The site on this actinomycete hydrolase posed a mixed chemical problem. Its loops presented backbone groups that need hydrogen-bond partners once water is displaced, alongside aromatic rings and positively charged arginines. A 67-residue helical minibinder had to accommodate all of them at once.

Target sequence: MKGAPPKMLLAAIPDAWWSTPYVGARFPGSRSVKAHPGLAEGANCQFFAYEVLRLHGIDMPAWRSSELWHDTGRTTRVSAPEPLDLVLFNAGEDAWGAHVGVVVDEGRVLHLSAEMGRPAVWSMAEFAARDRYRTLIGFKRASRG

Starting binder: KKFPIEFREKFKKASSKEDYKKLAKKAMKSDDPEGIFNSAVEARSKLGLDDDDEVDEILEELEEEEQ

Modelled complex:
């Protein structure tokens, strides 16, 4: 067993996934994703995040950011994030259209953004430095069942 | 760049497919493709257009225009 969960999370990411291109039209449940599942043809922020959770046995519905944030049946808002929690950022306090990433540890987030064009691990400060992500809306923990 | 915040609110308030299409055409000239695209996808679901081929085509065009 490797060390802390954050090291296991990043180590479990297949090498090819780090080259996943950002493709906005490849969101969860989109026509493109239904026709060609998996990350080979790219992903938006939510699809990439949900695929990371799927790698660890958690199957997310094809939710938009607002649906994810407002769900109370299969996810829970948490104040103390843990590895594999989802995190939402937006330019304001509304979850509508929010950017979604996966918590790696207590200050790092694995995410796929149009700005980077491929997956990256950012600090909370890197998000806060951009108007698009300046508001940390919160964290969501998915149930396994 | 501040332009995208206004567009996000307009997509959120869209009440018909016709409103959606007009907004999408204006958004194709935007400098913030990720933020506007995310809002447009939210609006698609809110308006019950998840299986609408015309809307899916518009979203694909929106993605291509921002390259």
């Amino acid at each position: 067993m490797k060390g802390a969960p954050p090291k296991m999370l990043l180590a479990a990411i297949p090498d090819a996934w780090w080259s996943t291109p950002y493709v906005g039209a490849r969101f969860p449940g989109s026509r493109s994703v239904k026709a060609h599942p998996g990350l080979a043809e790219g992903a938006n922020c939510q699809f990439f995040a949900y695929e990371v959770l799927r790698l660890h046995g958690i199957d997310m519905p094809a939710w938009r950011s607002s649906e994810l944030w407002h769900d109370t049946g299969r996810t829970t808002r948490v104040s103390a994030p843990e590895p594999l929690d989802l995190v939402l950022f937006n330019a304001g306090e509304d979850a509508w259209g929010a950017h979604v990433g996966v918590v790696v540890d207590e200050g790092r987030v694995l995410h796929l953004s149009a700005e980077m064009g491929r997956p990256a691990v950012w600090s909370m400060a890197e998000f806060a430095a951009r108007d698009r992500y300046r508001t940390l809306i919160g964290f969501k923990r998915a149930s396994r069942g | 760049k501040k332009f995208p915040i206004e567009f996000r609110e307009k997509f959120k308030k869209a009440s018909s497919k016709e409103d959606y299409k007009k907004l999408a055409k204006k958004a194709m000239k935007s400098d913030d493709p990720e933020g506007i695209f995310n809002s447009a996808v939210e609006a698609r679901s809110k308006l019950g257009l998840d299986d609408d081929d015309e809307v899916d085509e518009i979203l694909e065009e929106l993605e291509e225009e921002e390259q």

All structures and binding effects described here were computed, not measured.

## Variant 1: E34R

Binder E34, in helix 3, lay against target Y22 and A114, hydrogen-bonded to H99 and the A114 backbone, and formed a salt bridge with R132. Mutation to arginine greatly reduced predicted binding. The variant could not be placed reliably on the target, plausibly because a longer, positive side chain fitted poorly beside target R132.

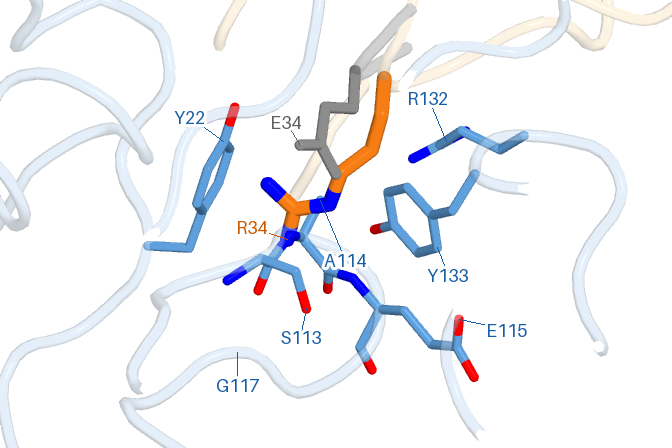
E34R laid onto the earlier pose, with the old side chain gray, the new one orange and target residues, including Y22, A114 and R132, blue. Only one of the repeated predictions is pictured each time, with dashes for its possible hydrogen bonds; the description keeps to bonds found in a majority of the models.

## Variant 2: F37M

Methionine replaced binder F37, a helix 3 residue that rested on target G24, A25 and F27. Predicted binding improved, and this became the best design so far. M37 touched only target G24, so the contacts did not explain the gain, although a flexible chain may have fitted more easily than a rigid ring.

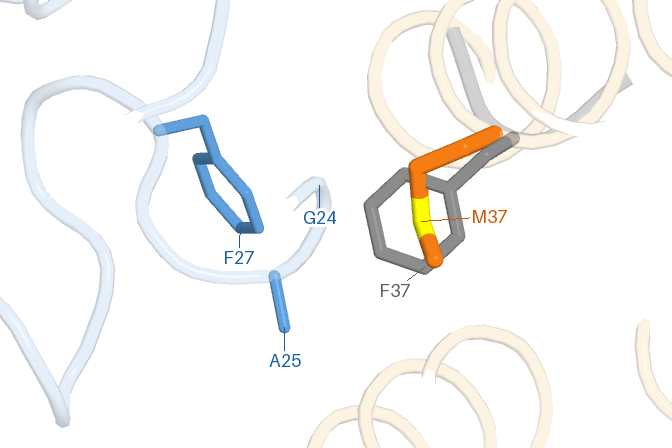
F37M beside target G24, A25 and F27.

## Variant 3: R8Q

In helix 1, binder R8, which hydrogen-bonded to target N90, became glutamine. Predicted binding was essentially unchanged, and R8 stayed. Q8 only grazed target N90, W96 and R132, suggesting that the hydrogen bond had contributed little.

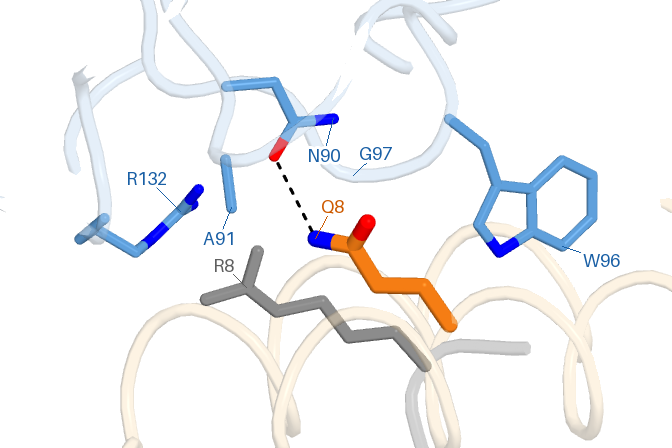
R8Q near target N90, W96 and R132.

## Variant 4: E57L

Binder E57, in helix 4, just brushed target R31. A leucine there came out about level in the prediction and was not kept. L57 made no lasting target contact, while binder D56 replaced E60 in a salt bridge with target R31, so neighboring acids may have covered for one another.

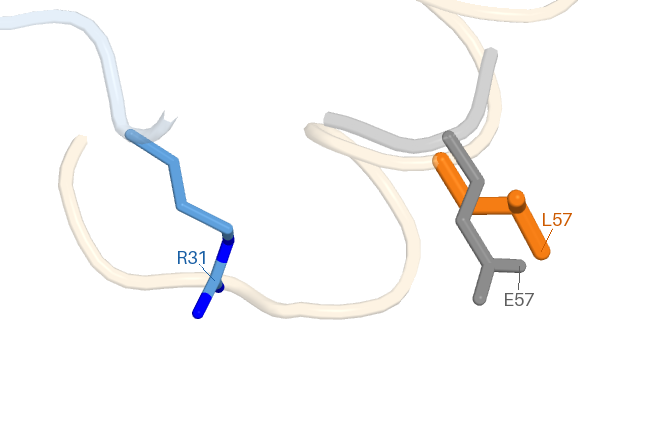
E57L with target R31.

## Variant 5: E42D

Binder E42, in helix 3, nestled among target R64, S66, W96 and G97, hydrogen-bonding to the S66 side chain and the backbone of S65, S66 and G97. Shortening it to aspartate was computed to be highly unfavorable. D42 still bonded to the backbone of target S65 and G97 but lost S66, and new hydrogen bonds from binder N38 and S39 did not compensate. The carboxylate apparently needed glutamate's full reach.

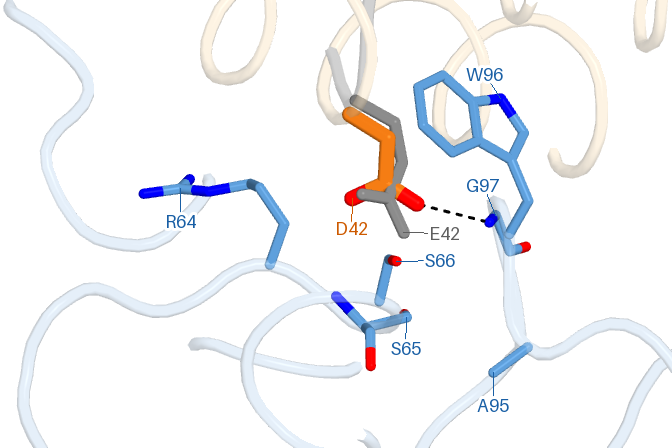
E42D among target R64, S65, S66, W96 and G97.

## Variant 6: E61L

Leucine replaced binder E61, a helix 4 residue without persistent target contact. The variant came out behind in the prediction. L61 also stayed off the target, and binder I5 gained contact with target A91, leaving the loss unexplained by the interface.

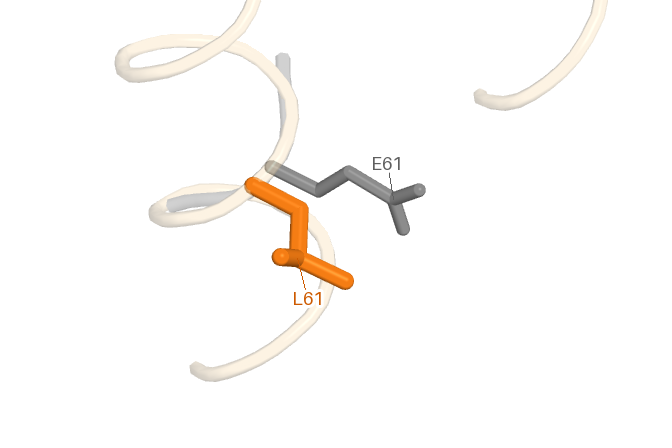
E61L, with no target residue close enough to draw.

## Variant 7: E57A

Binder E57, still at the fringe of target R31, was trimmed to alanine. Predicted binding hardly moved, and glutamate was retained. A57 also skimmed that arginine, consistent with a peripheral role for the position.

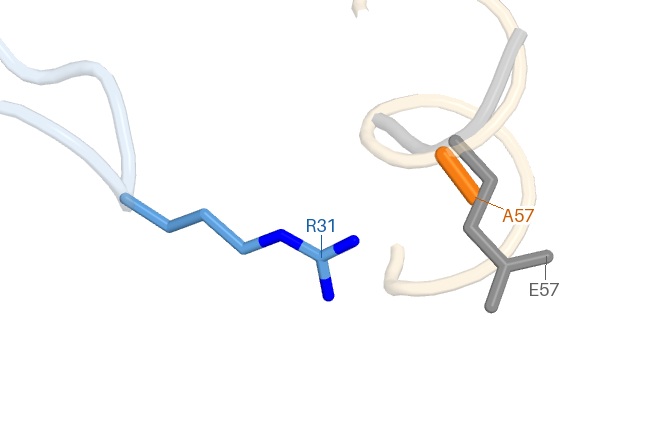
E57A with target R31.

## Variant 8: L59F

Binder L59, in helix 4, leaned against target F27. Enlarging it to phenylalanine reduced predicted binding. F59 touched target A25 as well as F27, and other contacts appeared elsewhere, but binder E60 lost its salt bridge with target R31. The ring may have shifted the helix, showing why extra contacts need not mean a better fit.

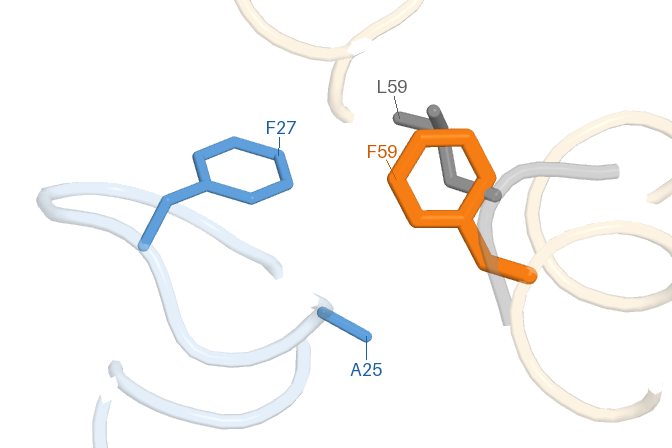
L59F beside target A25 and F27.

## Variant 9: E63D

Binder E63, in helix 4, lay along target V23, G24 and A25 and hydrogen-bonded to the G24 and A25 backbone. Aspartate came out ahead in the prediction and joined M37 in the best design so far. D63 kept those bonds while leaving target V23, and binder E60 and D32 settled against target A25 and R132, respectively. The shorter side chain may have allowed closer seating, with less flexibility to lose on binding.

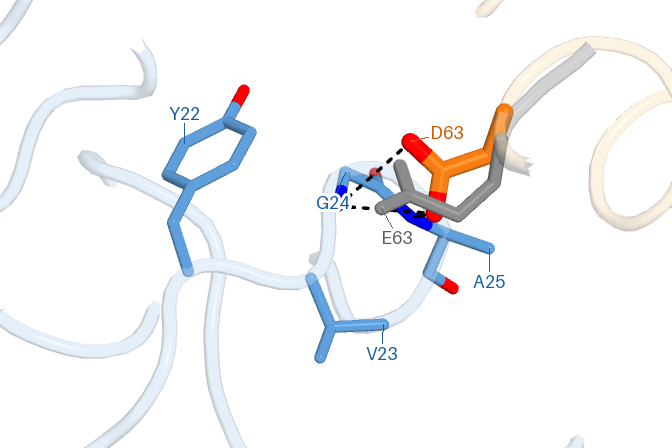
E63D beside target Y22, V23, G24 and A25.

## Variant 10: D63N

The binder's new D63, bonded to the backbone of target G24 and A25, was changed to its neutral counterpart, asparagine. The mutation was computed to be unfavorable, so aspartate stayed. N63 preserved the hydrogen bonds but no longer pressed against target G24, and the recently gained contacts of binder D32 and E60 disappeared. A charged carboxylate was probably the better partner for backbone NH groups.

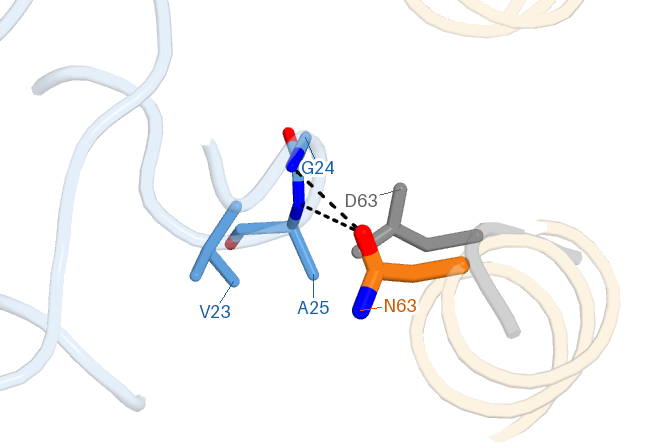
D63N beside target V23, G24 and A25.

## Variant 11: E57K

In the best design so far, binder E57 now lay against target R31 and formed a salt bridge with it. Reversing the charge with lysine left predicted binding about the same, and the mutation was not adopted. K57 scarcely reached the arginine, suggesting that this salt bridge was dispensable.

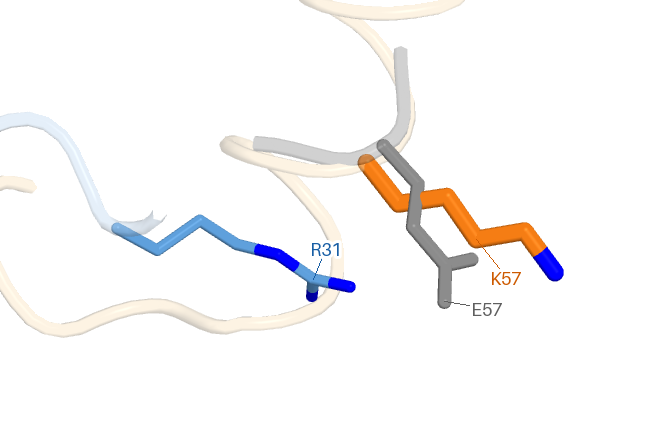
E57K with target R31.

## Variant 12: E18K

Binder E18, in helix 2, had no stable contact with the target and was changed to lysine. The prediction showed no real difference, so E18 remained. K18 likewise stayed clear of the target, which probably explained the tolerance, although binder M37 gained contact with target A25.

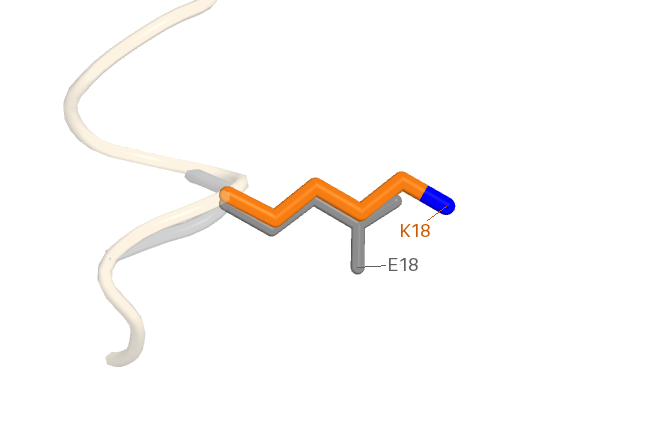
E18K, with no target residue near enough to show.

## Variant 13: E42F

Phenylalanine replaced binder E42, the hydrogen-bond partner of target S65, S66 and G97. Predicted binding fell sharply, and no dependable bound arrangement emerged. Together with E42D, this suggested that the position required both a carboxylate and enough length to deliver it.

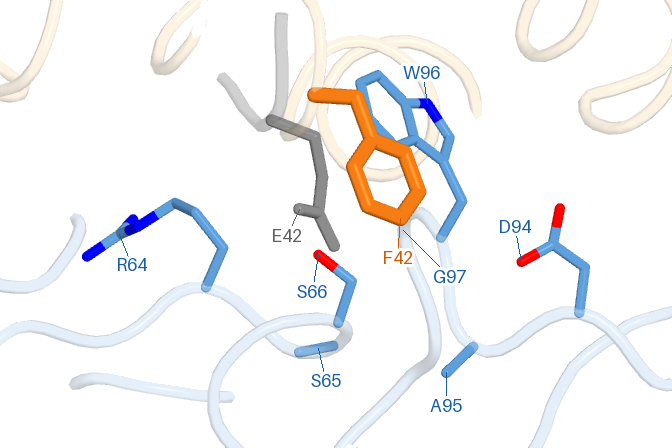
E42F laid onto the earlier pose, among target R64, S65, S66, W96 and G97.

## Variant 14: D53S

Binder D53, in helix 4, made only glancing contact with target R31 at this stage. Serine was computed to be roughly neutral and was not carried forward. S53 was just as marginal a contact, which may explain why, though binder D32 and E60 eased away from target R132 and A25.

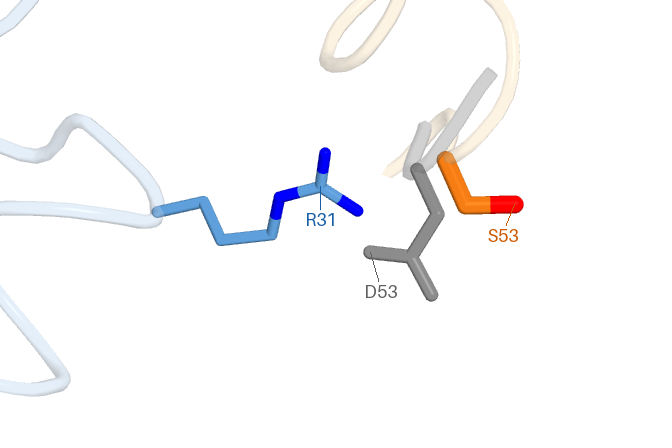
D53S with target R31.

## Variant 15: L59A

Binder L59, in contact with target F27, was cut back to alanine. This variant came out far behind in the prediction, with its placement on the target uncertain. Alanine probably left a hydrophobic gap, whereas phenylalanine had been too bulky or poorly shaped for the space.

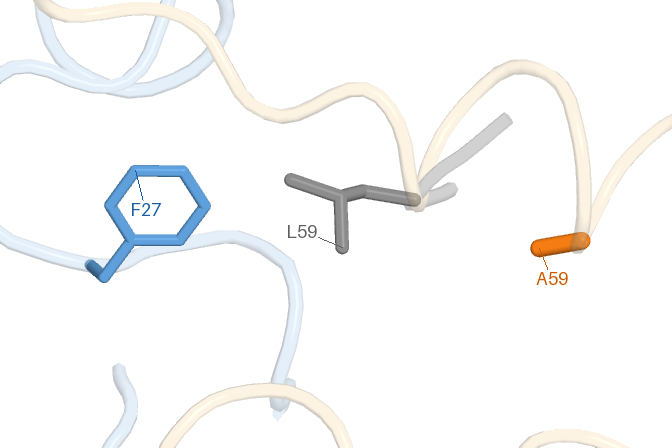
L59A laid onto the earlier pose, beside target F27.

## Variant 16: E34P

Proline replaced binder E34, which now touched target Y22 and H99 and hydrogen-bonded to H99 and the A114 backbone. Predicted binding was severely reduced, and the complex could not be modelled with confidence. Like arginine, proline removed the carboxylate, a likely shared cause, and it may also have disturbed the binder's backbone.

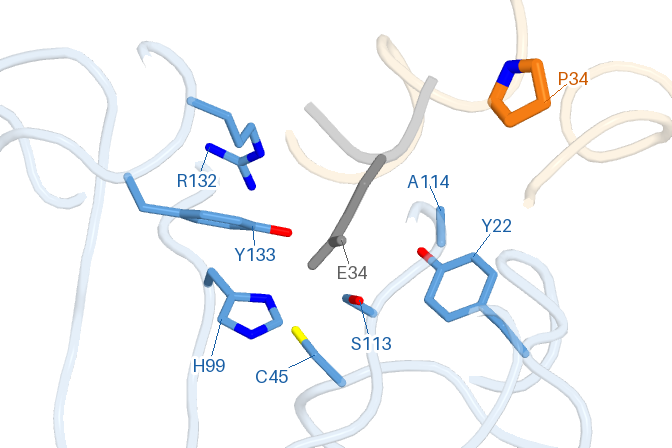
E34P laid onto the earlier pose, near target Y22, H99, A114 and R132.

## Variant 17: S39W

Binder S39, in helix 3, hydrogen-bonded to target W96. Mutation to tryptophan reduced predicted binding. W39 lay against target W96 without that bond, and although binder F3 gained target contacts, binder D63 lost its bond to the target A25 backbone. The large ring may have nudged the binder out of position.

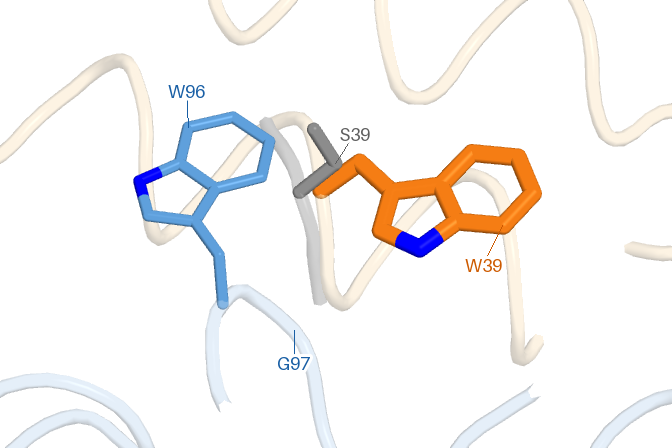
S39W beside target W96 and G97.

## What the predictions favored

The best design overall carried F37M and E63D, and its predicted binding was much improved over the start, with a confidently modelled interface.

Final binder: KKFPIEFREKFKKASSKEDYKKLAKKAMKSDDPEGIMNSAVEARSKLGLDDDDEVDEILEELDEEEQ

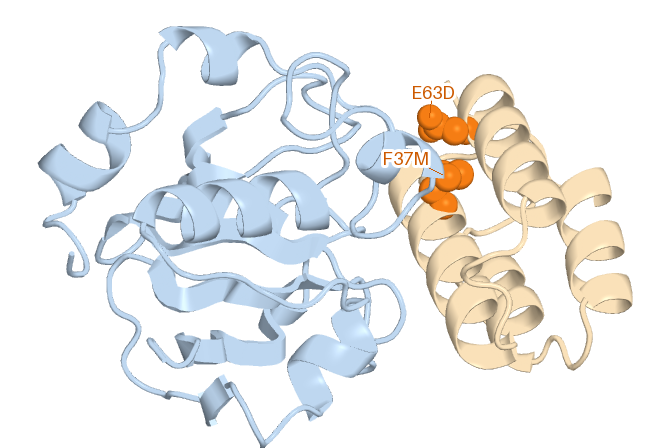
The final complex, with the target pale blue, the binder pale orange and the side chains changed by F37M and E63D as orange spheres.

The predictions favored a binder anchored by carboxylates that meet the target's backbone: E34 at target A114 and the nearby H99 side chain, E42 at target S65, S66 and G97, and D63 at target G24 and A25. The preferred length depended on the site, with glutamate ahead at binder position 42 and aspartate at 63. Around these acids, the favored binder residues were a medium-sized hydrophobic L59 against target F27, a flexible M37 against target G24, and a small polar S39 bonded to target W96.

Binder positions 8, 18, 53 and 57 tolerated the mutations tried, without predicted gain. The predictions argued against removing the anchoring carboxylates, shortening E42, shrinking L59, putting large rings at binder positions 39 or 59, and placing leucine at binder position 61, even though it lay outside the interface.